# Mutating a minibinder against a bacterial helix-turn-helix transcriptional regulator

Target regulator: MKGTHLGEFEELVLLTVGILDGEAYGISVMDEIETHAERKVSISTIHATLYRLESKGFIESYNGEPSATRGGRSKRLYRINMDGQRALEKVRMQRERMWELLPKNAF

Starting binder: SEEELEEILERLEELEAKFQEIYDKTGNEHAETFADIALLVRIILDEEMLEAFEKEVEETIKEVEDEELKELGKELLEAVRELKAQ

Predicted complex (target, then binder):
Amino acid sequence: MKGTHLGEFEELVLLTVGILDGEAYGISVMDEIETHAERKVSISTIHATLYRLESKGFIESYNGEPSATRGGRSKRLYRINMDGQRALEKVRMQRERMWELLPKNAF
Amino acid sequence: SEEELEEILERLEELEAKFQEIYDKTGNEHAETFADIALLVRIILDEEMLEAFEKEVEETIKEVEDEELKELGKELLEAVRELKAQ
């Protein structure tokens, strides 16, 4: 139970894994974040975050099909599970509730 | 060979422990990056990912000011390159 909160960057990565829908691995997550969130993040930071998300039970890893190229090895792929989806929904609902509390004409 | 791979993986594990100790004592972010990569390359072995990790090690070495940490980073780079050759 403790340590199941999503940090801001963990939320971004978790959402990105969901967006990639079966095609998430370190490089694809990094590229997607750069494209949609305009943030350059190192591959080691992506993977440290993926490790923490898996440890929290929000994503699962599995091996993809081996590359056809000589010496190719399976990619480690990630997928969001039901607990990860619920965690994203919880943060989204919390944010929506707080947005509703803003005074009219706050911006 | 399997023996060569096992030796490389053992060396990477030893490097990870050294980097983790430096991070624990100093908070040096480069040591943390090196520790993370030393762990990850033992788990994620596809060529594309190993190339990405190798590049990050190379770039990180350039930013390190501490001579001892820089030399350990070069040892990590060598081990990653040897792993790629397997």

The site centred on a target helix bearing I43, S44 and H47. The 86-residue binder covered it with I37 and L40 from helix 2, I44 from the following loop, and M49, A52 and F53 from helix 3. Binder E56 hydrogen-bonded to target S42 and S44, while binder L45, D46 and E48 met a patch comprising target Y25, I27, R73 and K75.

All structures and outcomes here are a prediction model's view of the interface, not laboratory measurements.

## Design 1: I44M

Binder I44, in the loop, rested against target H47. Methionine here was predicted to destabilize the complex severely. No reliable binding pose emerged, suggesting that a flexible chain could not replace isoleucine's compact, branched shape.

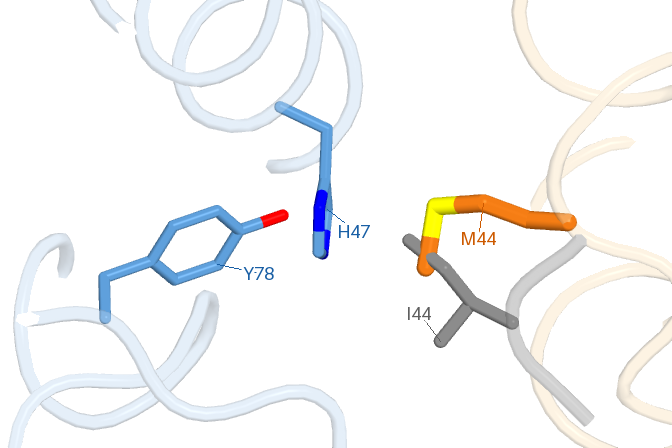
I44M near target H47 and Y78, with the old side chain gray, the new one orange and target residues blue. Dashes in these pictures mark polar contacts in a single prediction; the text counts only contacts that most of the models share.

## Design 2: E47P

Binder E47, at the start of helix 3, had no lasting contact with the target. With proline there, the predicted complex was far less stable. The binder could not be placed with confidence. Lost contacts do not explain this, but proline may have distorted the backbone beside the binding loop.

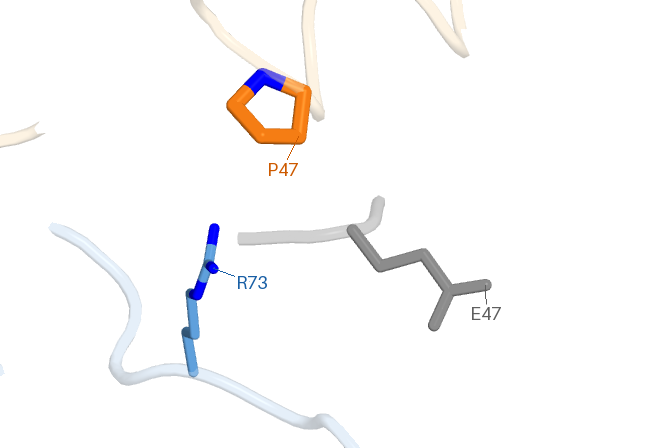
E47P laid onto the earlier design's pose, near target R73.

## Design 3: I44T

Threonine replaced binder I44, the loop residue lying against target H47. The prediction was a large destabilization, with no well-defined pose. Threonine keeps the branching but is smaller and polar, so the position probably needed hydrophobic bulk as well as shape.

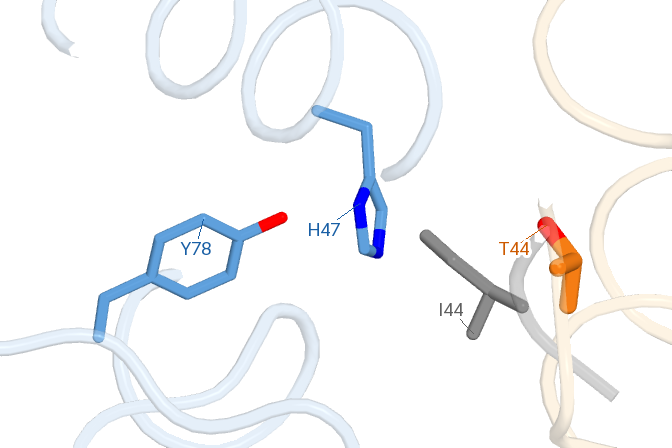
I44T beside target H47 and Y78.

## Design 4: F53L

In helix 3, binder F53 lay across target I43 and H47. Changing it to leucine was predicted to destabilize the complex greatly. The binder's placement became uncertain, perhaps because leucine could not reproduce the ring's broad, flat packing surface.

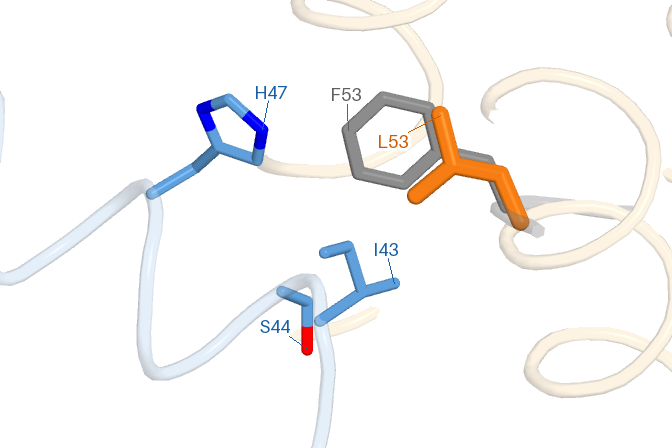
F53L with target I43, S44 and H47.

## Design 5: T33I/F53W

Binder T33 in helix 2 only grazed target S44, whereas binder F53 contacted target I43 and H47. Isoleucine and tryptophan at these positions sharply lowered predicted stability, leaving no dependable pose. The larger ring may have fitted poorly, but this design could not separate the mutations.

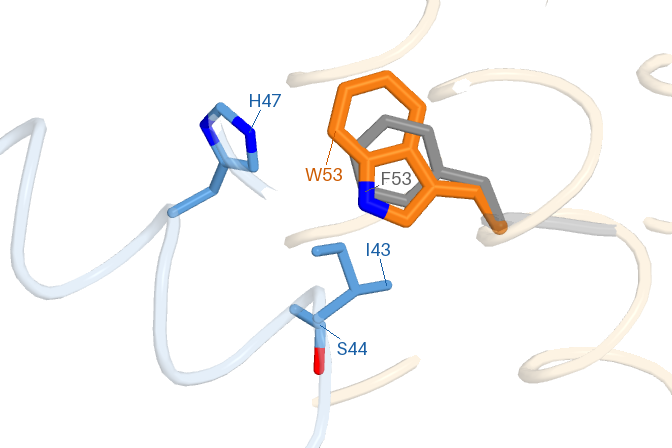
F53W laid onto the earlier design's pose, with target I43, S44 and H47.

## Design 6: L45D

Binder loop residue L45 leaned on target R73 and made a backbone hydrogen bond to it. Aspartate was predicted to destabilize the complex strongly, and no clear binding arrangement remained. Although a carboxylate can pair with arginine, leucine's nonpolar packing apparently mattered more.

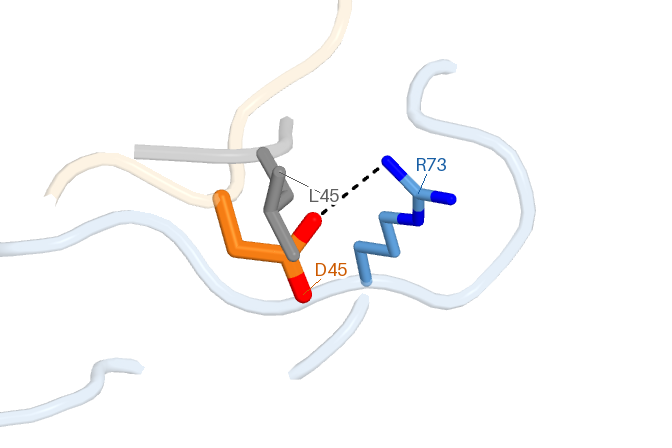
L45D next to target R73.

## Design 7: L39K

Binder L39, in helix 2, made no persistent target contact. Lysine was predicted to stabilize the complex, and this became the best design so far. K39 had no regular partner either, so contacts do not explain the gain. A charged residue may simply have suited this part of the binder's helix.

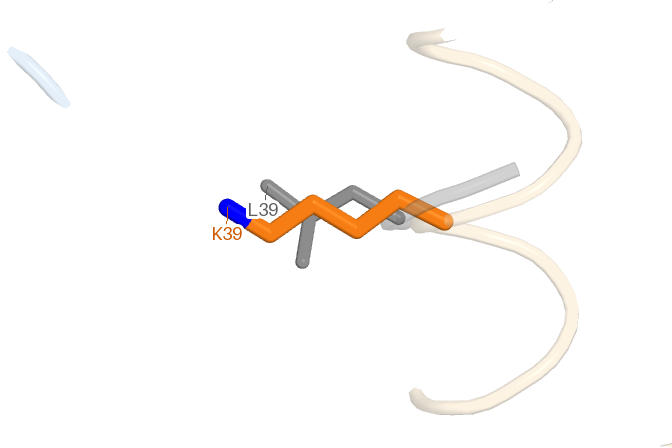
L39K, with no target residue close enough to be drawn.

## Design 8: K39L/R42K

This design restored leucine at binder position 39 and exchanged R42 for lysine. Neither of the outgoing helix 2 residues consistently touched the target. The pair was predicted to destabilize the complex, so K39 and R42 stayed. L39 brushed target Y51, and K42 found no lasting partner. Undoing L39K could account for the decline, leaving the effect of R42K unclear.

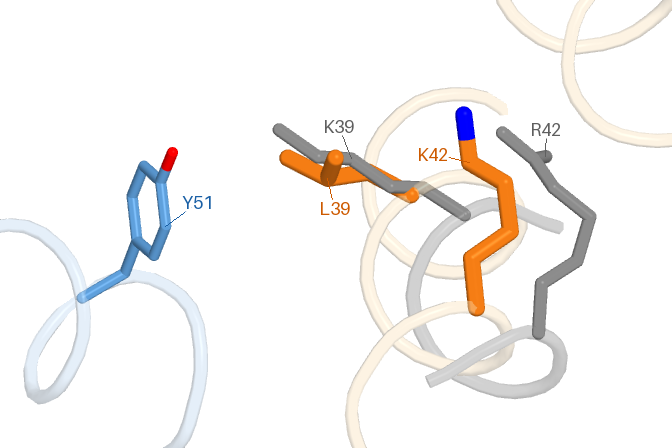
K39L/R42K with target Y51.

## Design 9: M49E

From helix 3, binder M49 reached among target Y25, G26, I27, I43 and H47. Glutamate stabilized the predicted complex and joined L39K in the best design so far.

E49 still lay against target Y25 and I27, and it now hydrogen-bonded to target H47 and the backbone of G26. Elsewhere, binder F53 gained contact with target S44, while binder A52 lost contact with target I27. The pocket probably held polar groups that methionine covered but a carboxylate could satisfy.

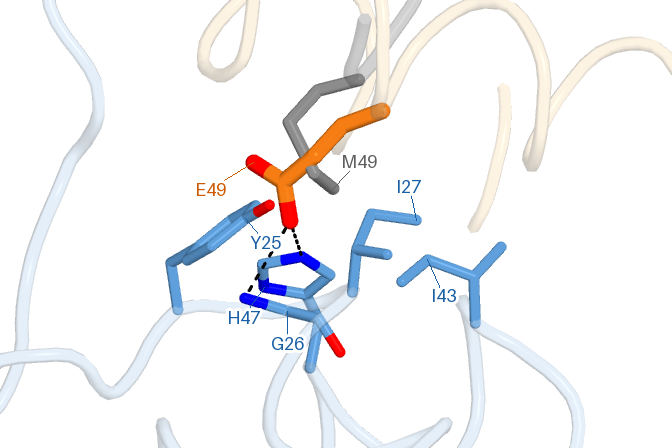
M49E among target Y25, G26, I27, I43 and H47.

## Design 10: E47W/E56Q

Both mutations lay in helix 3. In the best design so far, binder E47 touched target R70, and binder E56 hydrogen-bonded to target S42 and S44, including the S44 backbone. Predicted stability was essentially unchanged, and neither mutation was kept.

W47 still touched target R70. Q56 preserved the hydrogen bonds, with its packing shifting from target S44 to I43. An amide of the same length could apparently stand in for the carboxylate.

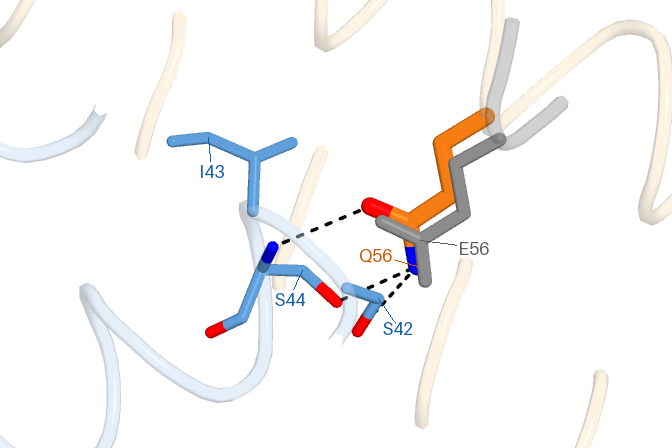
E56Q with target S42, I43 and S44.

## Design 11: D46K/E47Q

Binder loop residue D46 formed a salt bridge with target K75, and neighbouring E47 rested on target R70. Substituting lysine and glutamine was predicted to destabilize the complex severely.

K46 hydrogen-bonded to target S67, while Q47 had no stable contact. Binder E48 also lost its salt bridge to target K75, and binder L45 its backbone hydrogen bond to target R73. Reversing a charge beside target K75 was the likeliest cause, although neither mutation was tested alone.

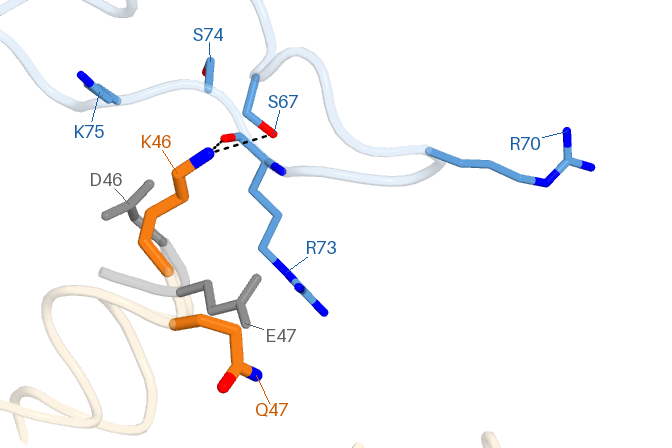
D46K/E47Q with target S67, R70, R73, S74 and K75.

## Design 12: E56T

Threonine replaced binder E56, the helix 3 hydrogen-bond partner of target S42 and S44. A large loss of predicted stability followed. T56 only skimmed target S42, I43 and S44. Its hydroxyl probably sat too close to the binder's backbone to reach the serines.

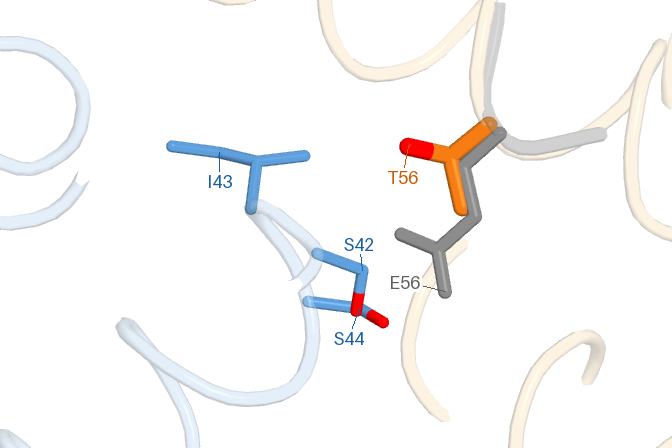
E56T with target S42, I43 and S44.

## Design 13: F53W

Binder F53, now packed against target I43, S44 and H47, was changed to tryptophan on its own. The mutation was predicted to destabilize the complex greatly.

W53 touched the same residues, and binder E56 lost its packing against target S42. That small change hardly explains so large an effect. Together with F53L, however, it suggested a space closely matched to phenylalanine.

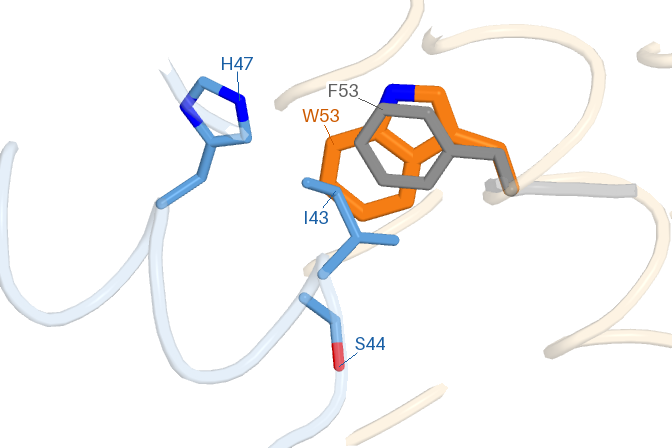
F53W against target I43, S44 and H47.

## Design 14: T33Y/E56N

Binder T33 lay at the fringe of target S44, while binder E56 bonded to target S42 and S44. With tyrosine and asparagine, the modelled complex was far less stable and had no trustworthy pose. Asparagine, like threonine, may have been too short, but the bulky tyrosine could also have contributed.

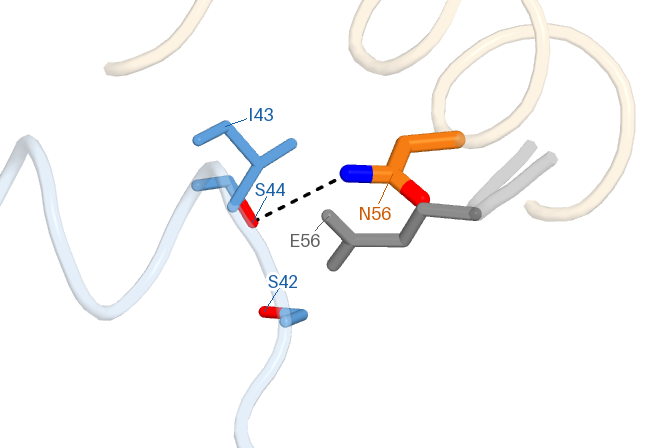
E56N near target S42, I43 and S44.

## Design 15: E63K

Binder E63 sat farther along helix 3, without sustained target contact. Reversing its charge left predicted stability about the same, and the mutation was not retained. K63 did not engage the target either, suggesting that charge mattered little at this spot.

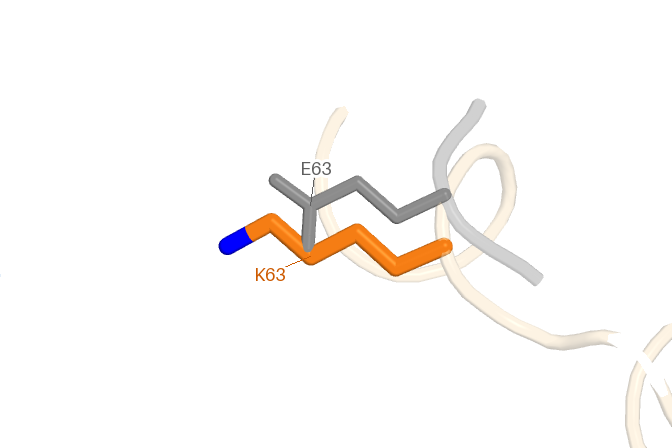
E63K, with no target residue near enough to be shown.

## Design 16: E56Q

Glutamine replaced binder E56 opposite target S42 and S44, this time as a single mutation. It was predicted to have little effect on the complex, and E56 stayed.

Q56 kept the hydrogen bonds to both serines, so reach probably mattered more than charge. Binder L45 lost its backbone hydrogen bond to target R73 at no apparent cost.

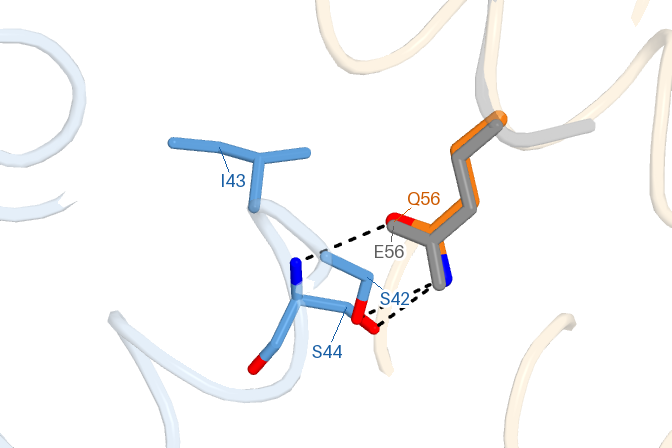
E56Q beside target S42, I43 and S44.

## Design 17: F19I/L40F

Binder F19 in helix 1 had no regular target contact, and binder L40 in helix 2 touched target H47. Together, isoleucine and phenylalanine were predicted to stabilize the complex, and both were carried forward.

F40 spread across target H47, A48 and Y51. Binder I44 gained packing against target R76, and binder E49 against target G26. Meanwhile, binder L45 lost its backbone hydrogen bond to target R73, and binder E56 its packing against target S42. The ring's wider coverage of the target helix was a plausible reason for the gain, but F19I may have helped from within the binder.

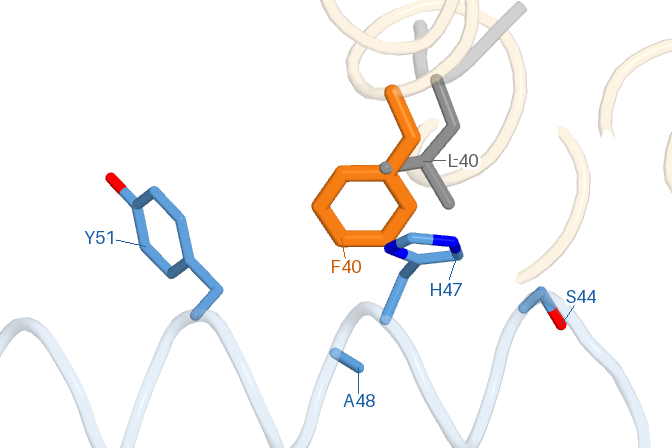
L40F with target S44, H47, A48 and Y51.

## The final design: F19I/L39K/L40F/M49E

Design 17 was the best overall. Its interface was modelled with confidence, and its complex was predicted to be far more stable than the starting one.

Final binder: SEEELEEILERLEELEAKIQEIYDKTGNEHAETFADIAKFVRIILDEEELEAFEKEVEETIKEVEDEELKELGKELLEAVRELKAQ

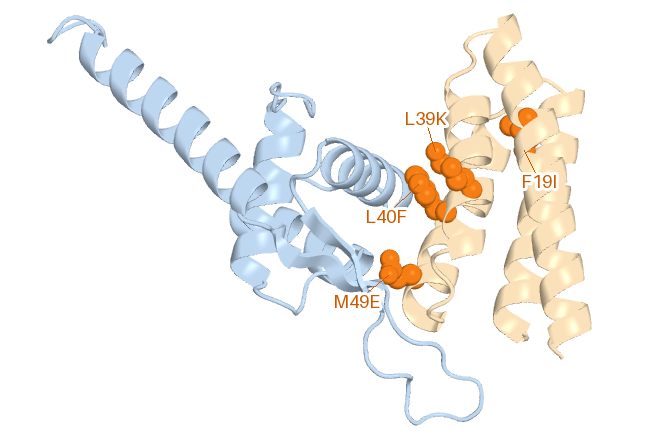
The whole final complex, with the target pale blue, the binder pale orange and side chains that differ from the start as orange spheres.

## What this target wants from a binder

Around target I43 and H47, the predictions favored closely fitted hydrophobic side chains: isoleucine at binder position 44 and phenylalanine at 53, with I37 and A52 as untested supporting contacts. Phenylalanine at binder position 40 extended this cover to target Y51, though it was only tried alongside F19I. Leucine at binder position 45 suited target R73.

The favored polar residues on the binder were glutamate at 49 for target H47 and the G26 backbone, glutamate or glutamine at 56 for target S42 and S44, and acidic residues at 46 and 48 for target K75. Lysine at binder position 39 helped without a lasting contact.

On the binder, the predictions argued against shortening residue 56, shrinking or enlarging F53, replacing I44 with methionine or threonine, and placing aspartate at 45 or proline at 47. A positive charge at 46 was probably unfavorable too.